A nanobody against pyruvate carboxylase subunit B

The surface this nanobody covers on pyruvate carboxylase subunit B, from Geoglobus acetivorans, is mostly helical. It mixes aliphatic and aromatic side chains with polar and charged ones. All the structures here are predicted, and every verdict on binding is computed from them rather than measured.

The target sequence is: MSVYHDLKKSLEKYFEDVREGGFSYKRIEWELDNLIYPYIGNFLATGDISRDEARELFRYCEERLKEFREDL

The starting nanobody is: QVQLVESGGGVVQTGDSLMLSCTVSGHISSTNDMGWFRQTPRKQREFVAAIASKGGLTIYGNSVKGRFTVSRDNAKNMVYLRMNSLKPEDTAVYFCAVQRKIDVYFGRPSAYDYWGQGTQVTVSS

Residues are numbered sequentially along each chain, without an antibody numbering scheme. At the start, the binder's CDR3 lies against the target's S10, Y14 and Y39, while CDR2 reaches the target's N42 and D48. Each trial mutates the reference, meaning the best design so far, and is compared with it.

Trial 1 combines G55→H in CDR2 with D103→W in CDR3. The glycine grazes the target's N42 and T46, while the aspartate hydrogen-bonds to the target's S10 and, through a backbone bond, to Y39. The variant is predicted to bind far less tightly than the reference. No reliable pose emerges. Either ring could crowd the interface, but their effects cannot be separated.

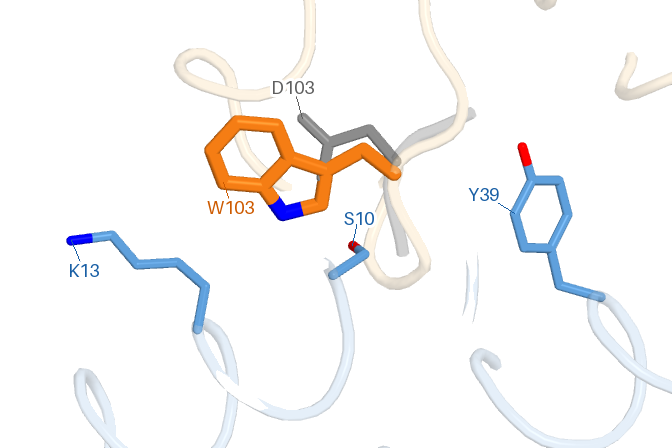
D103→W with the old side chain in gray, the new one in orange, and the target's S10, K13 and Y39 in blue. The close-ups each come from a single predicted structure, whose polar contacts are dashed; the discussion ignores those that don't recur across predictions.

Trial 2 makes R108→M in CDR3, where the arginine forms a salt bridge with the target's E31 but sits near the like-charged R27. The swap is expected to leave a weaker binder. Methionine finds no lasting contact, suggesting that the salt bridge outweighs any repulsion.

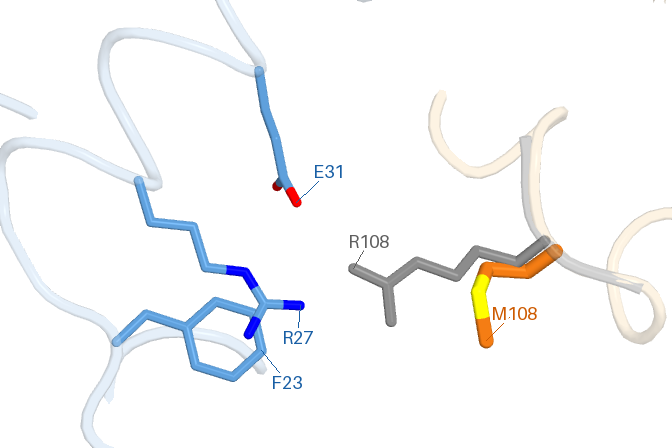
R108→M beside the target's F23, R27 and E31.

Trial 3 makes D103→G, removing the side chain at the position bonded to the target's S10 and Y39. Predicted binding is much lower. Glycine only brushes those residues and may loosen the loop. A new hydrogen bond from the binder's D33, in CDR1, to the target's Y39 does not compensate.

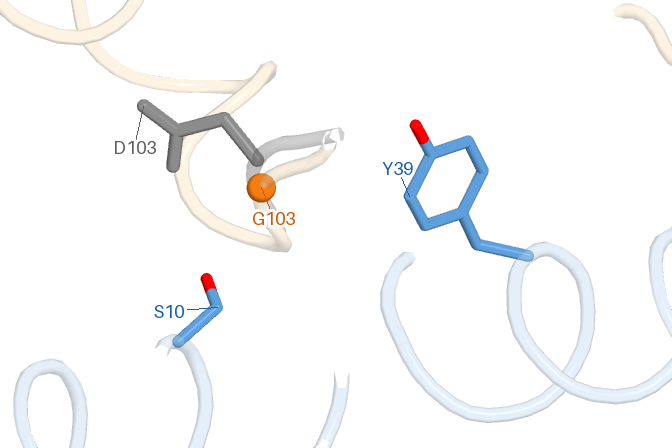
D103→G with the target's S10 and Y39.

Trial 4 makes I102→Q in CDR3, where isoleucine rests against the target's V3, D6, L7 and F43. In the model, this variant should bind far less tightly than the reference. It has no dependable pose, probably because a polar amide suits this largely hydrophobic patch poorly.

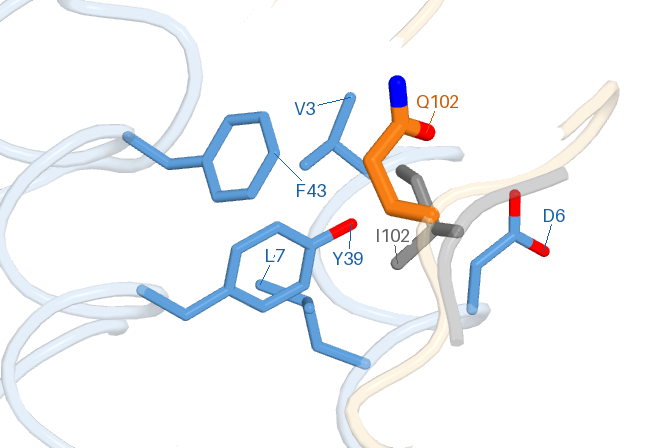
I102→Q among the target's V3, D6, L7, Y39 and F43.

Trial 5 pairs I102→M, on that same patch, with V104→L. The valine nestles among the target's S10, L11, Y14, I36 and Y39, with a backbone hydrogen bond to S10. Swapping in both leaves a much weaker predicted binder. Methionine trades the target's V3 for Y39, and leucine loses Y14 and the bond to S10, although the binder's D33 again bonds to Y39. Both replacements are hydrophobic, so shape likely matters, but neither can be blamed individually.

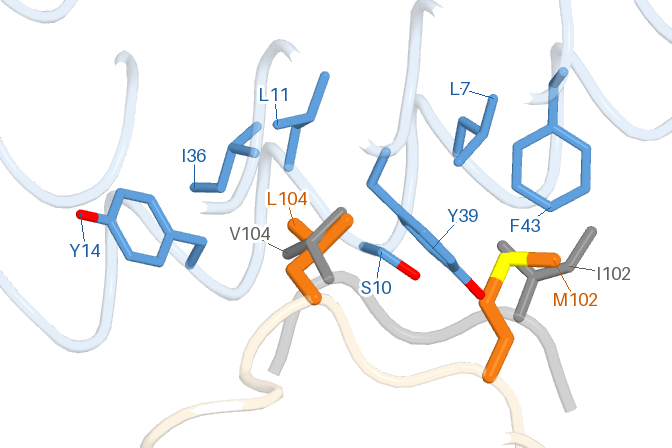
V104→L and I102→M with the target's L7, S10, L11, Y14, I36, Y39 and F43.

Trial 6 makes D103→N, exchanging the acid that bonds to the target's S10 and Y39 for an amide. Computed binding is higher, and this becomes the reference. Asparagine touches both residues only lightly, while the binder's D33 bonds to Y39 and its Y105 gains the target's K13. These contacts do not readily explain the gain, since the D33 bond also appears with glycine. Shedding the charge while keeping aspartate's shape may be what helps.

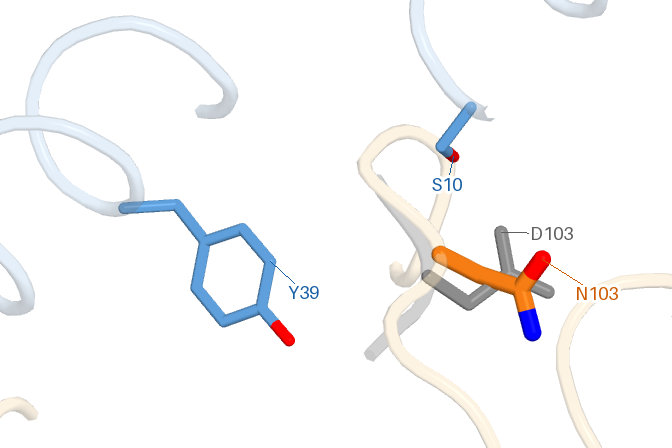
D103→N with the target's S10 and Y39.

Trial 7 makes V104→F in the pocket lined by the target's L11, Y14, I36 and Y39. The variant is modelled as binding far less tightly than the reference. No convincing pose is found, and the ring is probably too large for the space.

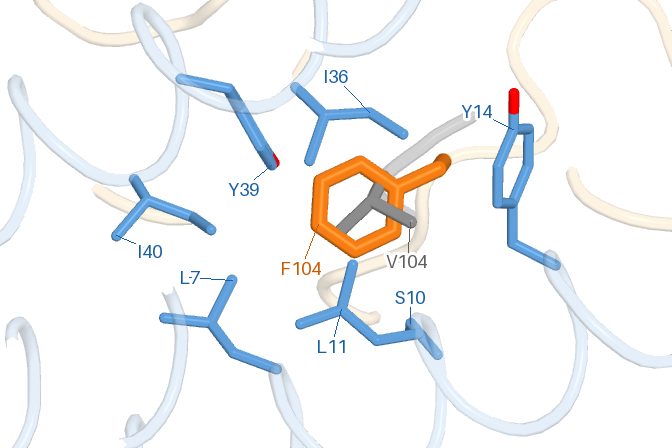
V104→F among the target's L7, S10, L11, Y14, I36 and Y39.

Trial 8 combines V104→Q, in the same pocket, with K54→R in CDR2. The lysine forms a salt bridge with the target's D48, lies against T46 and makes a backbone hydrogen bond with N42. Together the swaps should leave a much weaker binder in the model. The pose is unresolved. Burying a polar glutamine is a plausible cause, but arginine's share is unknown.

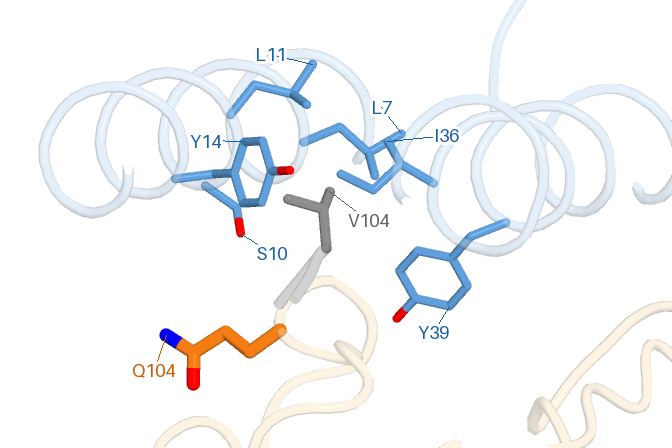
V104→Q, laid onto the earlier design's pose, with the target's L7, S10, L11, Y14, I36 and Y39.

Trial 9 makes F106→Y in CDR3, where the ring leans on the target's L35 and Y39. Predicted binding is about steady, and the reference is unchanged. Tyrosine keeps that packing and adds a hydrogen bond to the backbone of L35, which may only repay the cost of taking its hydroxyl out of water.

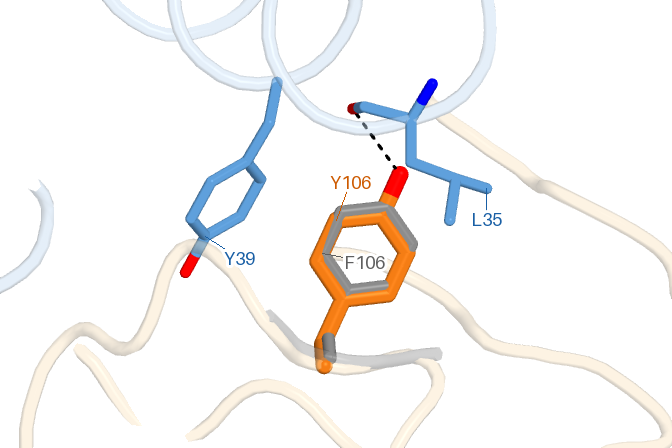
F106→Y against the target's L35 and Y39.

Trial 10 makes V104→S, replacing the valine held between the target's S10, L11, Y14, I36 and Y39. This variant is expected to bind far less tightly than the reference. Serine adds a hydrogen bond to S10 but gives up Y14, I36 and Y39, and the binder's F106 loses the target's L35. The pocket seems to need a snug hydrophobic filling more than another polar bond.

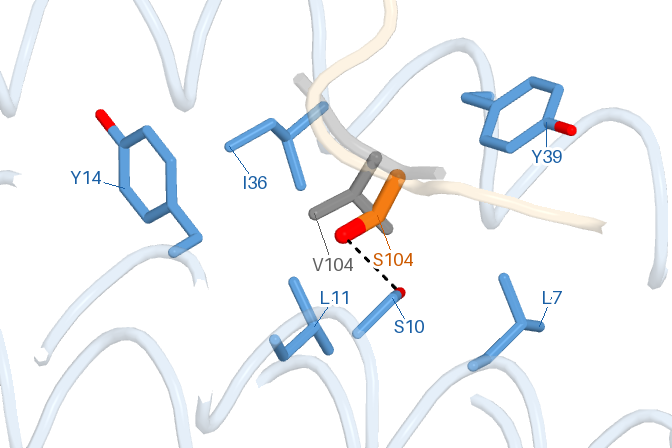
V104→S among the target's L7, S10, L11, Y14, I36 and Y39.

Trial 11 makes R108→S. In the current reference, the arginine lies along the target's Y14 and F23 as well as pairing with E31. Swapping in serine gives a weaker predicted binder. It holds no stable contact, presumably lacking both reach and charge, and the binder's Y105 slips off the target's K13.

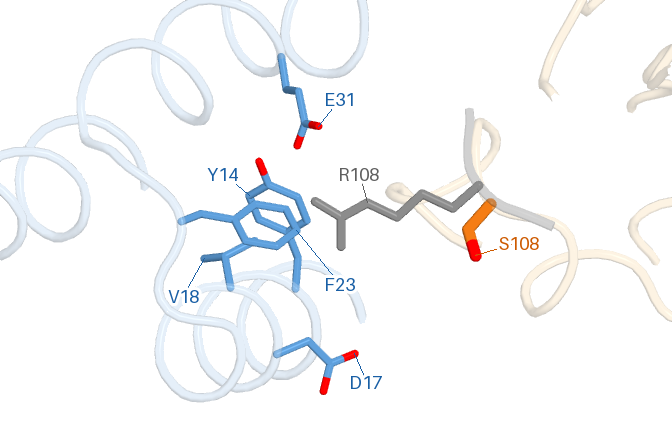
R108→S near the target's Y14, D17, V18, F23 and E31.

Trial 12 makes R108→L at that same spot beside the target's Y14, F23 and E31. Modelled binding is much lower. Leucine also fails to engage the target, and the binder's Y105 again loses K13. The missing salt bridge fits all three replacements here, though the contacts do not explain leucine's larger drop.

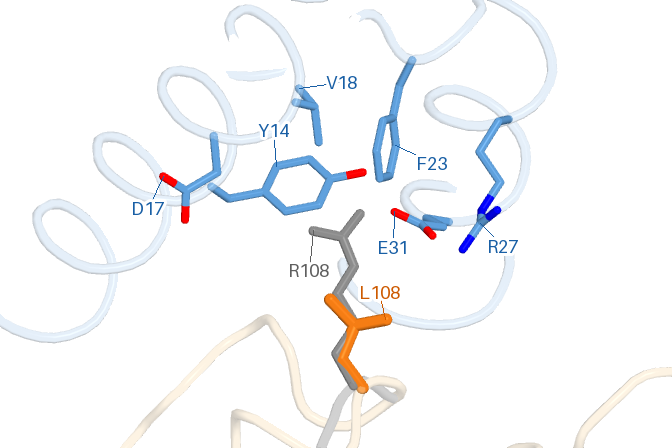
R108→L near the target's Y14, D17, V18, F23, R27 and E31.

Trial 13 makes G55→T, where glycine skims the target's N42 and T46. By prediction, the variant should bind less tightly than the reference. Threonine touches and hydrogen-bonds to N42, but the binder's K54 loses its own bond to that residue and the binder's L57 loses the target's Y39. A side chain here appears to displace its neighbors.

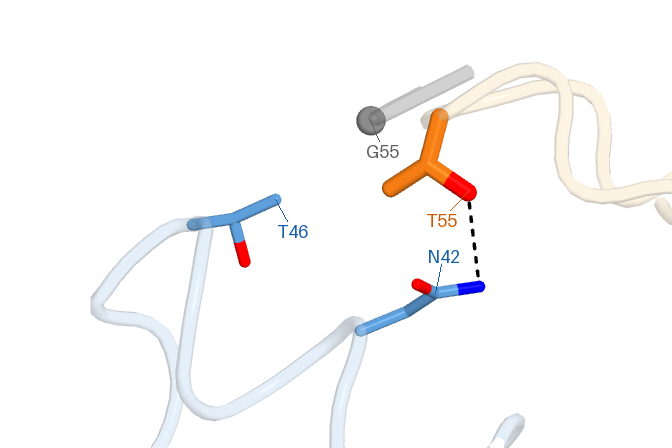
G55→T beside the target's N42 and T46.

Trial 14 makes L57→Q in CDR2, where leucine covers the target's P38, Y39 and N42. The swap is predicted to leave a much weaker binder. No trustworthy pose remains to explain why, although lost nonpolar packing may contribute.

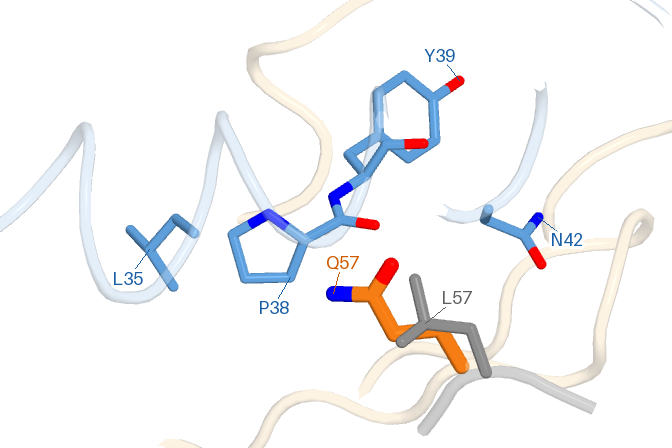
L57→Q with the target's L35, P38, Y39 and N42.

Trial 15 pairs L57→K, again over the target's P38, Y39 and N42, with Y105→N in CDR3, where tyrosine rests on the target's K13 and Y14. For the pair, computed binding is higher, and both mutations join the reference. Lysine keeps only N42, while asparagine stays on Y14 and hydrogen-bonds to the backbone of the target's S10. The binder's I59 gains the target's Y39, and its N103 settles against S10 and regains the backbone bond to Y39. Meanwhile, the binder's K54 loses T46 and its V104 loses Y14. The loops may be seating better overall, but neither mutation can take the credit alone.

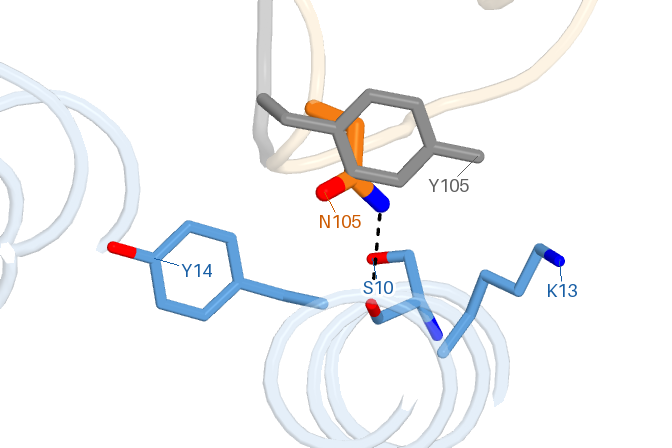
Y105→N with the target's S10, K13 and Y14.

Trial 16 makes G107→W at a CDR3 position with no regular target contact. The variant is expected to bind far less tightly than the reference. Tryptophan reaches the target's Y14, E31, L35 and I36, but the binder's D33 stops packing against Y39 and its I59 loses L35 and P38. The ring probably wedges the surfaces apart.

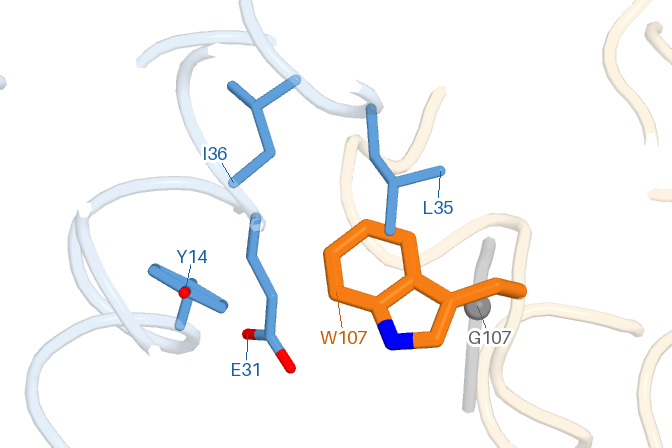
G107→W among the target's Y14, E31, L35 and I36.

Trial 17 makes Q99→M in CDR3, where glutamine just grazes the target's Y39. Swapping in methionine yields a stronger predicted binder, which becomes the reference. Its contact with Y39 is equally faint, so the contacts leave the gain unexplained.

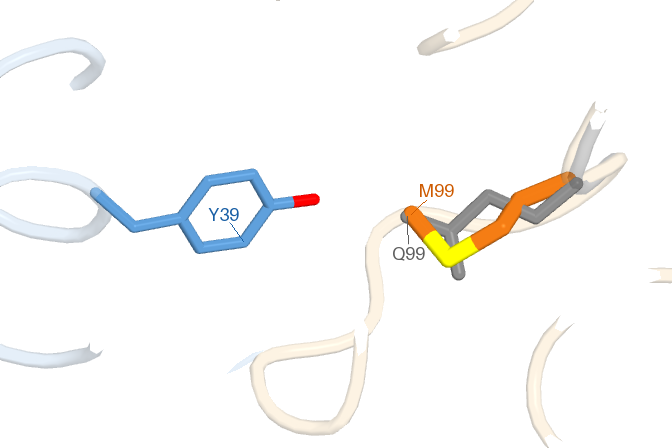
Q99→M near the target's Y39.

The best design carries L57→K, Q99→M, D103→N and Y105→N. It is predicted to bind far better than the start, with a confidently modelled interface.

Its sequence is: QVQLVESGGGVVQTGDSLMLSCTVSGHISSTNDMGWFRQTPRKQREFVAAIASKGGKTIYGNSVKGRFTVSRDNAKNMVYLRMNSLKPEDTAVYFCAVMRKINVNFGRPSAYDYWGQGTQVTVSS

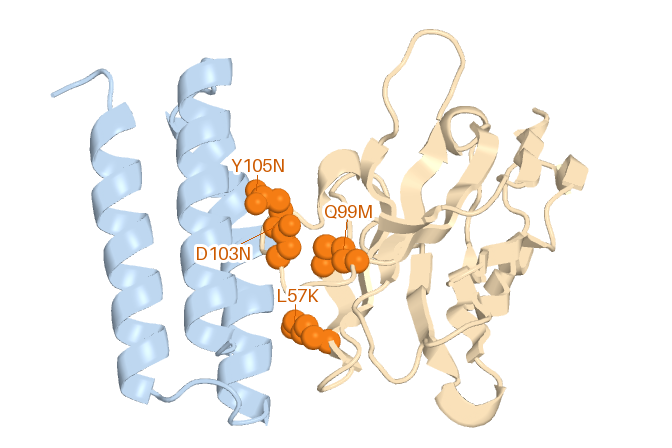
The final complex, with the target in pale blue, the binder in pale orange and the side chains that differ from the start as orange spheres.

For this target, the predictions favor a closely fitted hydrophobic core in CDR3: isoleucine at binder position 102 against the target's V3, L7 and F43, valine at 104 against L11, I36 and Y39, and phenylalanine or tyrosine at 106 on L35 and Y39. Around it, they favor asparagine at 103, methionine at 99, and arginine at 108 to pair with the target's E31. Lysine at 57 and asparagine at 105 are supported only as a pair. The binder's K54 keeps its salt bridge to the target's D48, though it is never tested alone.

The predictions argue against glutamine at binder positions 57 or 102, glycine at 103, a larger or more polar residue at 104, and giving up the arginine at 108. They also favor leaving the glycines at 55 and 107, where new contacts come at the expense of existing ones.